# Nanobody variants against an ANTAR domain-containing protein

The target is an ANTAR domain-containing protein: MLAAAKGVMEANWEDVKPYAEQEFKNLSENLQLIIRLRAENKITEEQAKLYLDIHKSSVKIVLLTIEGLGILAVEQAINAALDVVKDTVNTAIGFVLI

The starting nanobody, numbered sequentially along its chain, is: QGQLVESGGGLVQPGGSLRLSCADAGSIEGVVMMAWYRQAPGKERELVARIYASGDTDYADFVKGRFTISRDNAKSTLYLQMNSLKPEDTAMYYCARFQITDSPAAAYWGQGTRVTVSA

Backbone model:
Amino acid sequence: MLAAAKGVMEANWEDVKPYAEQEFKNLSENLQLIIRLRAENKITEEQAKLYLDIHKSSVKIVLLTIEGLGILAVEQAINAALDVVKDTVNTAIGFVLI
Amino acid sequence: QGQLVESGGGLVQPGGSLRLSCADAGSIEGVVMMAWYRQAPGKERELVARIYASGDTDYADFVKGRFTISRDNAKSTLYLQMNSLKPEDTAMYYCARFQITDSPAAAYWGQGTRVTVSA
Repeated sequence: MLAAAKGVMEANWEDVKPYAEQEFKNLSENLQLIIRLRAENKITEEQAKLYLDIHKSSVKIVLLTIEGLGILAVEQAINAALDVVKDTVNTAIGFVLI
Repeated sequence: QGQLVESGGGLVQPGGSLRLSCADAGSIEGVVMMAWYRQAPGKERELVARIYASGDTDYADFVKGRFTISRDNAKSTLYLQMNSLKPEDTAMYYCARFQITDSPAAAYWGQGTRVTVSA
């Protein structure tokens, strides 16, 4: 996830790296939770999609505080990170989440 | 190596039955789903049946009542009961385990067991 996001970011990587590492780790942990909750029938498909959107927005807000990053670059970075894991996540959860 | 080992494949006549087994030596922690896939020569691998950690099951449309997936947690074994077999069911059948990891999920595959349905 992190390496794909690095490839599309426009900012100086050394200044962004500590924040990006933590935020994409948080996104990964929230994906794990979403998959578990869905597998246990504790959330619906619609709720899982909403929870992912909430966590994506959280990452976006943090990355947008970094000088030199625009909203398009941040969204592309988040989408690039999710693309790395989307096939495995979608298969594990049983529908197209990502 | 947490390997998945399939067994129970073989040659059977149309209308016959087979029961596939998948012995799973891996950790059950974080396992969210297990499934059977199949791949016929020259075709893409396709889902046959899946069972979630909740016990809920889901089947491909072509299965419609002929196959039953089940799991014996005490034996760490996944089963596929296949009835009313047809020649188009001829394929290599694979067991898969889907598990939460740091990445955030991973799939683990067996080597497969061959099912041949012919007169």

All structures here are computed rather than measured, and every verdict on binding is a prediction drawn from them.

## 1. Y52D

What happens when Y52D puts an acid in the binder's CDR2 loop?

The model rates the variant less likely to bind, so the starting design remains the parent. Tyr52 only grazes the target's Ala39, Ala92, Ile93 and Gly94, and with Asp52 the binder cannot be placed reliably. A charged group may be a poor neighbor for this largely nonpolar patch.

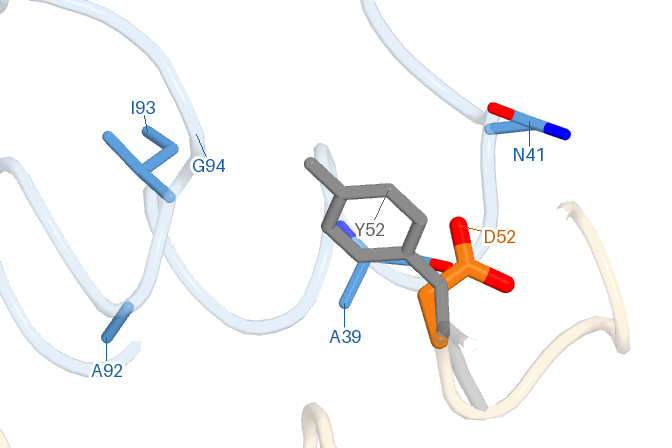
Y52D laid onto the parent's pose, with the old side chain gray, the new one orange, and target residues Ala39, Asn41, Ala92, Ile93 and Gly94 blue. Throughout, dashed lines are the polar contacts of just the one model drawn; a bond that most other predictions lack is treated as absent in the text.

## 2. I100M

How does the binder fare with I100M, an unbranched side chain in CDR3?

Binding becomes less likely, by the model, and the edit is dropped. Ile100 rests against Gln32, Ile35 and Arg36 on a target helix, whereas the Met100 complex is too uncertain to read. Methionine is hydrophobic too, but its flexible chain may be harder to hold in place.

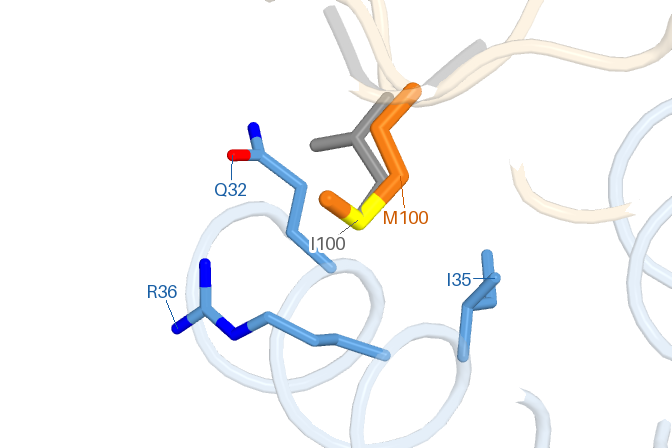
I100M beside target residues Gln32, Ile35 and Arg36.

## 3. S54G

What comes of removing a CDR2 side chain with S54G?

The variant is predicted to be more likely to bind and becomes the parent. Ser54 makes a backbone-to-backbone hydrogen bond with the target's Ala39 and leans on neighboring Glu40. Gly54 keeps the bond and gives up the packing. Glycine allows backbone angles that other residues find costly, which may let the loop make this bond with less strain.

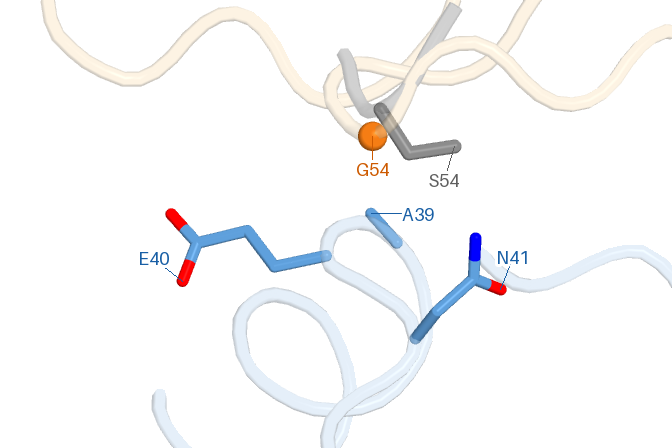
S54G with target residues Ala39, Glu40 and Asn41.

## 4. Y52L

What if Y52L trades the binder's aromatic ring for an aliphatic group?

By the model, this design is far less likely to bind, and Tyr52 stays. In the parent, the tyrosine lies against the target's Ala39; with leucine, no dependable arrangement emerges. Hydrophobicity alone seems insufficient, so the ring's shape or its hydroxyl may matter.

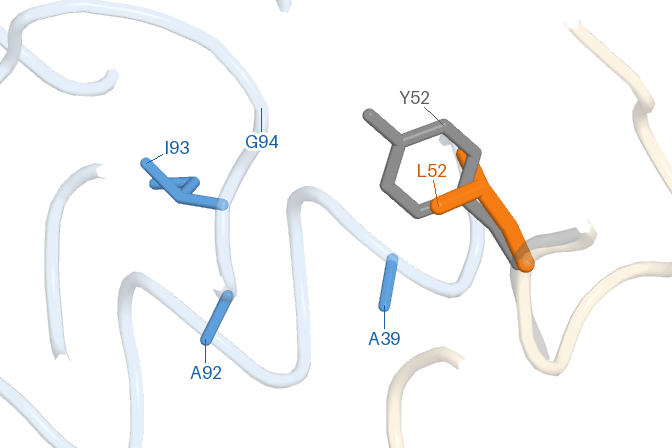
Y52L near target residues Ala39, Ala92, Ile93 and Gly94.

## 5. I100L

Does moving a side-chain branch with I100L make a difference?

It makes binding more likely in the model, and the edit is carried forward. In the parent, Ile100 touches the target's Gln32 and Arg36. Leu100 keeps both and also reaches Ile35, a contact isoleucine had in the starting design. Branching one carbon farther from the backbone probably fits this helix face better.

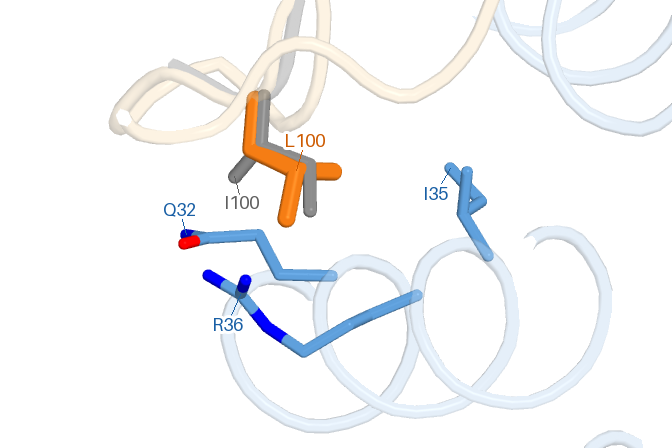
I100L against target residues Gln32, Ile35 and Arg36.

## 6. G30A

What does G30A do by adding a methyl group to CDR1?

It leaves the binder much less likely to bind, by prediction, so the parent is unchanged. Gly30 just brushes the target's Arg36, and Ala30 has no consistent contact with the target. These contacts do not explain so large a drop.

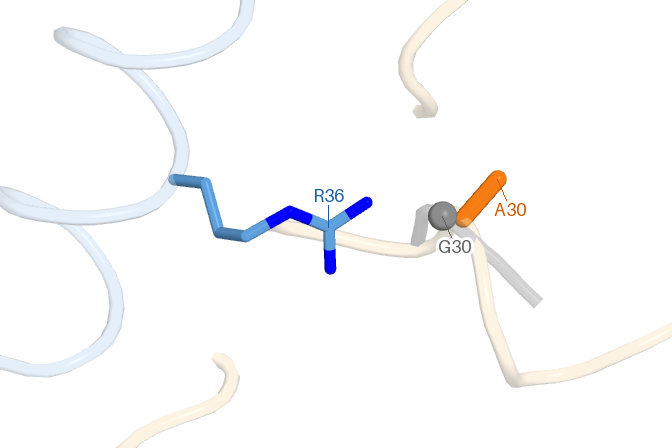
G30A near the target's Arg36.

## 7. Y52R

How does a long, positive side chain do in Y52R?

Predicted binding becomes far less likely, and the parent stands. Tyr52 sits against the target's Ala39, but the Arg52 variant has no trustworthy placement. With an acid, an aliphatic residue and a base all falling short, tyrosine appears to contribute more than its modest contact suggests, perhaps by supporting the shape of CDR2.

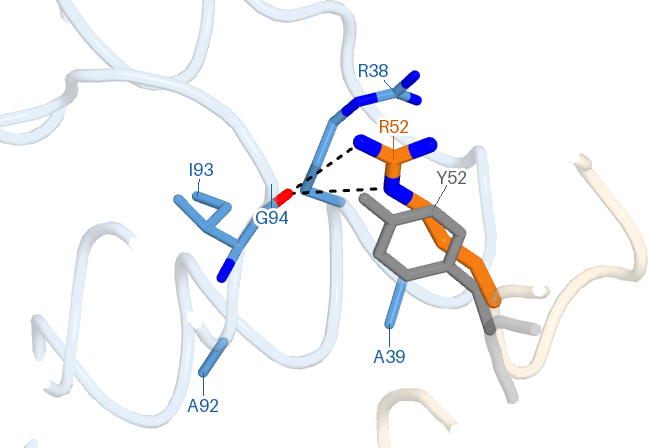
Y52R with target residues Arg38, Ala39, Ala92, Ile93 and Gly94.

## 8. P104L

What follows when P104L replaces the proline in CDR3?

The model finds the variant much less likely to bind, so Pro104 is retained. Proline nestles among the target's Ser28, Leu31, Gln32, Val85 and Val89. Leucine packs against only Ser28 and Val85, though it makes a backbone hydrogen bond to Gln32.

The effects spread: the binder's Phe98 loses the target's Ala92, and a backbone hydrogen bond to the target's Ser28 passes from binder Asp102 to Ser103. Proline's rigid ring plausibly both fills this site and shapes the loop.

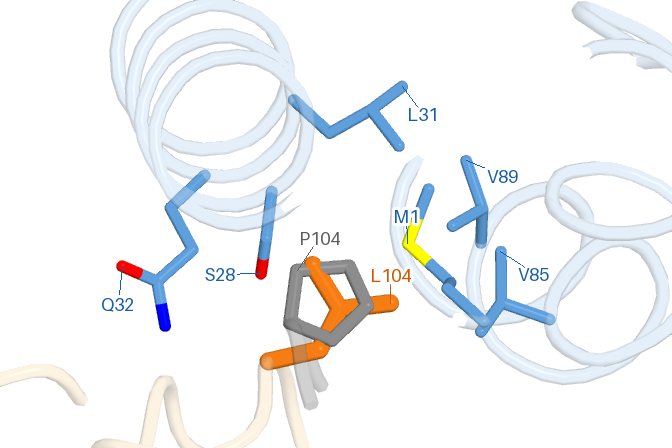
P104L among target residues Ser28, Leu31, Gln32, Val85 and Val89.

## 9. G30D

What is the effect of G30D, a negative charge in CDR1?

The design is about as likely to bind as its parent, by the model, and the edit is not kept. Where Gly30 skims the target's Arg36, Asp30 forms a salt bridge with it. Given the result with alanine, the bridge may simply offset a cost of losing glycine.

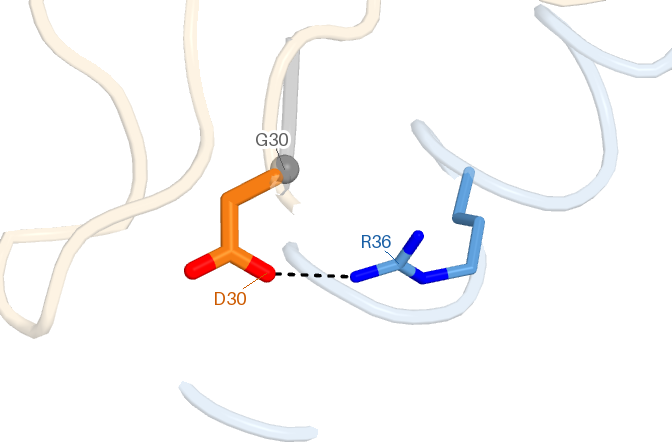
G30D beside the target's Arg36.

## 10. L100M

How does methionine compare with leucine in L100M?

It makes the design far less likely to bind, according to the model, and Leu100 remains. Leucine covers the target's Gln32, Ile35 and Arg36, while methionine again leaves the binding arrangement unresolved. Together, the trials at this position suggest a preference for a compact, branched hydrophobic residue.

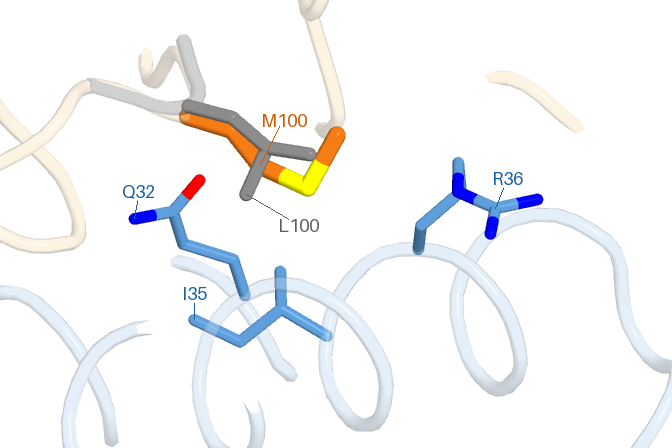
L100M with target residues Gln32, Ile35 and Arg36.

## 11. F98Q

What happens when F98Q swaps a CDR3 ring for an amide?

The predicted likelihood of binding falls sharply, and the edit is discarded. Phe98 lies on Thr91 and Ala92 of a second target helix; the Gln98 variant cannot be positioned with any certainty. A flexible polar side chain probably cannot replace the broad nonpolar face that phenylalanine offers their methyl groups.

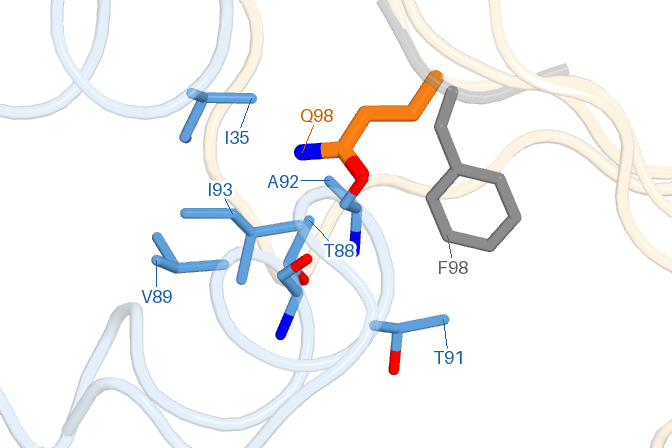
F98Q laid onto the parent's pose, with target residues including Thr88, Thr91 and Ala92.

## 12. F98V

And what of F98V, a small hydrophobic residue at the same place?

This variant is less likely to bind in the model, so the parent keeps Phe98. Valine still meets the target's Ala92 but loses Thr91. It seems to have suitable chemistry without the reach of a ring.

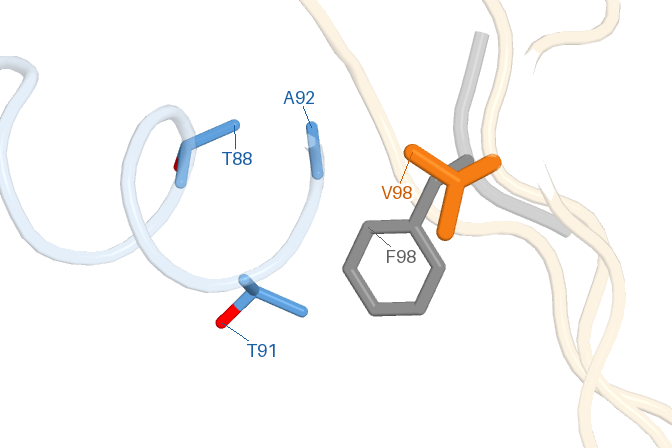
F98V next to target residues Thr88, Thr91 and Ala92.

## 13. A105V

How does the binder respond to A105V, a bulkier residue in CDR3?

The model judges it more likely to bind, and this variant is the new parent. Ala105 scarcely reaches the target's Ile35, Thr88 and Ala92. Val105 packs against all three and Val89, and the binder's Phe98 gains contact with Thr88 too. The added methyl groups appear to fill a mostly nonpolar space between the target helices.

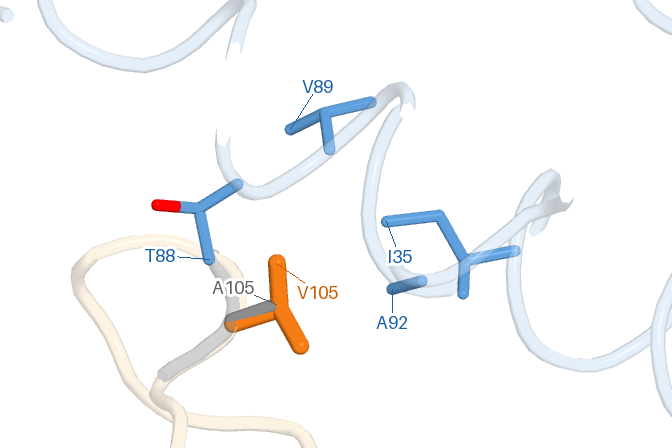
A105V among target residues Ile35, Thr88, Val89 and Ala92.

## 14. G54A

What does a methyl group in CDR2 bring with G54A?

Binding is predicted to be less likely, and Gly54 stays. Ala54 preserves the backbone hydrogen bond with the target's Ala39 and adds contact with Glu40, much as serine did. Both rank below glycine, suggesting that backbone freedom counts for more here than the extra packing.

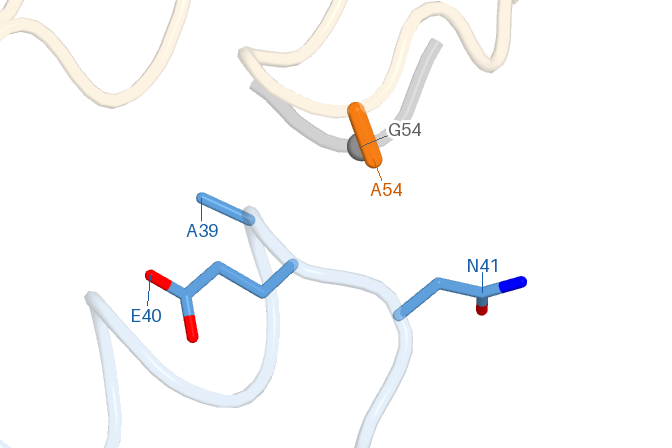
G54A with target residues Ala39, Glu40 and Asn41.

## 15. D102H

What if D102H replaces a CDR3 acid with histidine?

The result is far less likely to bind, by the model, and is set aside. Asp102 has a backbone hydrogen bond to the target's Ser28, while His102 yields no reliable picture of the complex. That bond alone does not explain the loss, though aspartate may help stabilize the loop's turn.

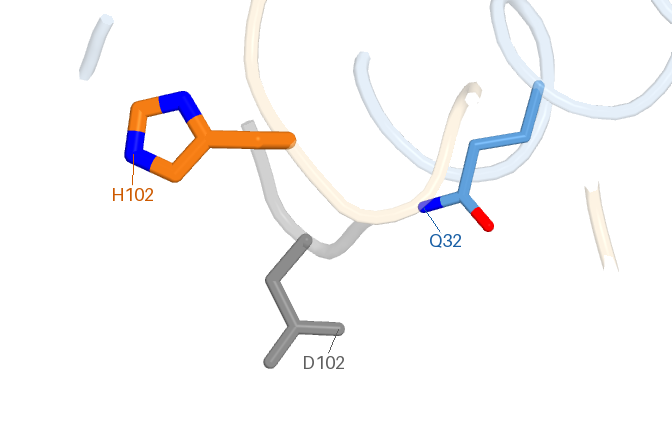
D102H laid onto the parent's pose, near the target's Gln32.

## 16. A53L

Does a larger hydrophobic residue in CDR2 change the outlook in A53L?

The modeled likelihood of binding hardly moves, so Ala53 remains. Alanine makes only glancing contact with the target's Ala39 and Glu40, and leucine settles against both. Packing at this helix end, next to a charged residue, may bury too little nonpolar surface to matter.

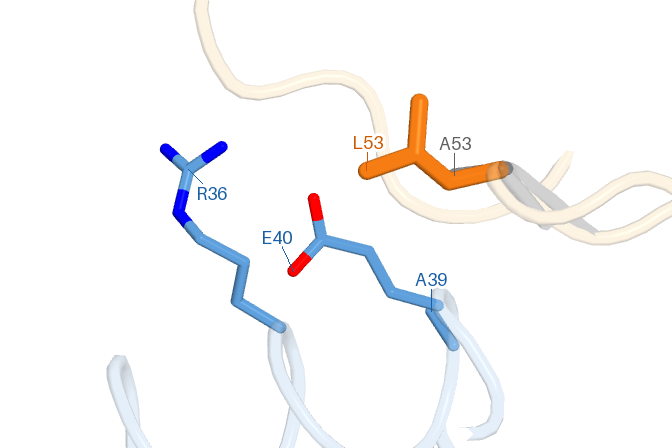
A53L beside target residues Arg36, Ala39 and Glu40.

## 17. F98Y

What does F98Y do by adding a hydroxyl to the CDR3 ring?

The model sees binding as roughly equally likely, and Phe98 is kept. Tyr98 covers the same target residues, Thr88, Thr91 and Ala92, which suggests the shared ring does the work. The binder's Tyr52 and Ala53 gain contacts with the target's Gly94 and Ala39, respectively, without evident benefit.

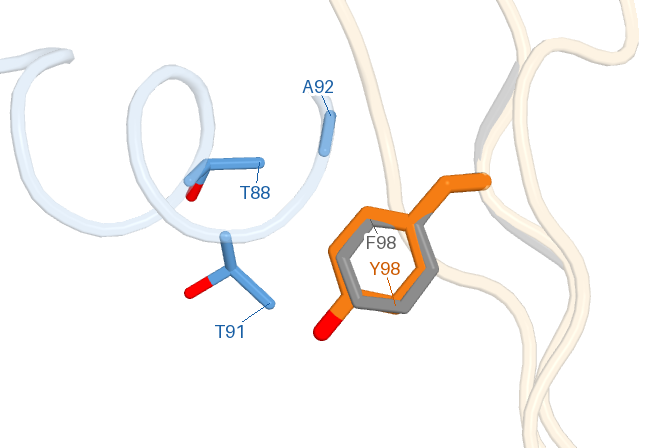
F98Y against target residues Thr88, Thr91 and Ala92.

## Which design ranks highest?

The best design carries S54G/I100L/A105V. By the model, it is far more likely to bind than the starting nanobody, and its interface is predicted with confidence.

Its sequence is: QGQLVESGGGLVQPGGSLRLSCADAGSIEGVVMMAWYRQAPGKERELVARIYAGGDTDYADFVKGRFTISRDNAKSTLYLQMNSLKPEDTAMYYCARFQLTDSPVAAYWGQGTRVTVSA

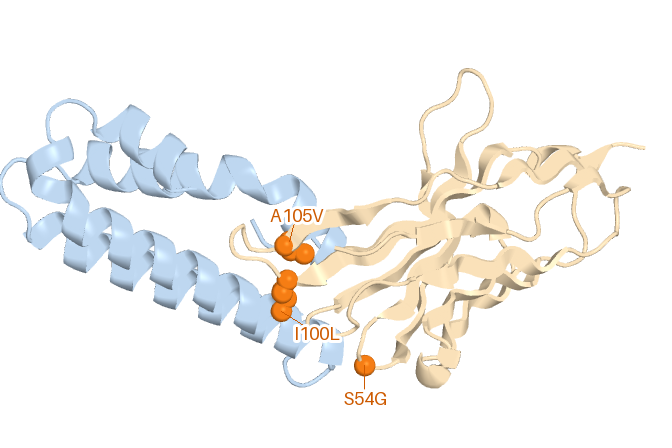
The whole complex, with the target pale blue, the binder pale orange and the S54G/I100L/A105V changes as orange spheres.

## What does this target want from a binder?

The predictions favor a CDR3 that lays well-fitted nonpolar side chains across the target's helices. Leucine is preferred at binder position 100, against the target's Gln32, Ile35 and Arg36. Proline suits position 104, against Leu31, Gln32, Val85 and Val89, and valine suits 105, against Ile35, Thr88, Val89 and Ala92. Position 98 does best with phenylalanine or tyrosine over Thr88, Thr91 and Ala92. The binder's Thr101 and Asp102 add backbone hydrogen bonds to the target's Gln32 and Ser28.

In CDR2, the predictions favor Tyr52 against the target's Ala39 and Gly54 hydrogen-bonded to that residue's backbone. The binder's Val32, Met33 and Asp56 also contact the target, but no trial tests them.

The binder edits to avoid, by the model, are methionine at 100, glutamine or valine at 98, leucine at 104, histidine at 102, alanine at 30, serine or alanine at 54, and aspartate, leucine or arginine at 52. Extra contact is not enough in itself, since a salt bridge from position 30 and more packing from 53 leave the prediction about level. The predictions favor added bulk where it fills the nonpolar space between the target's helices.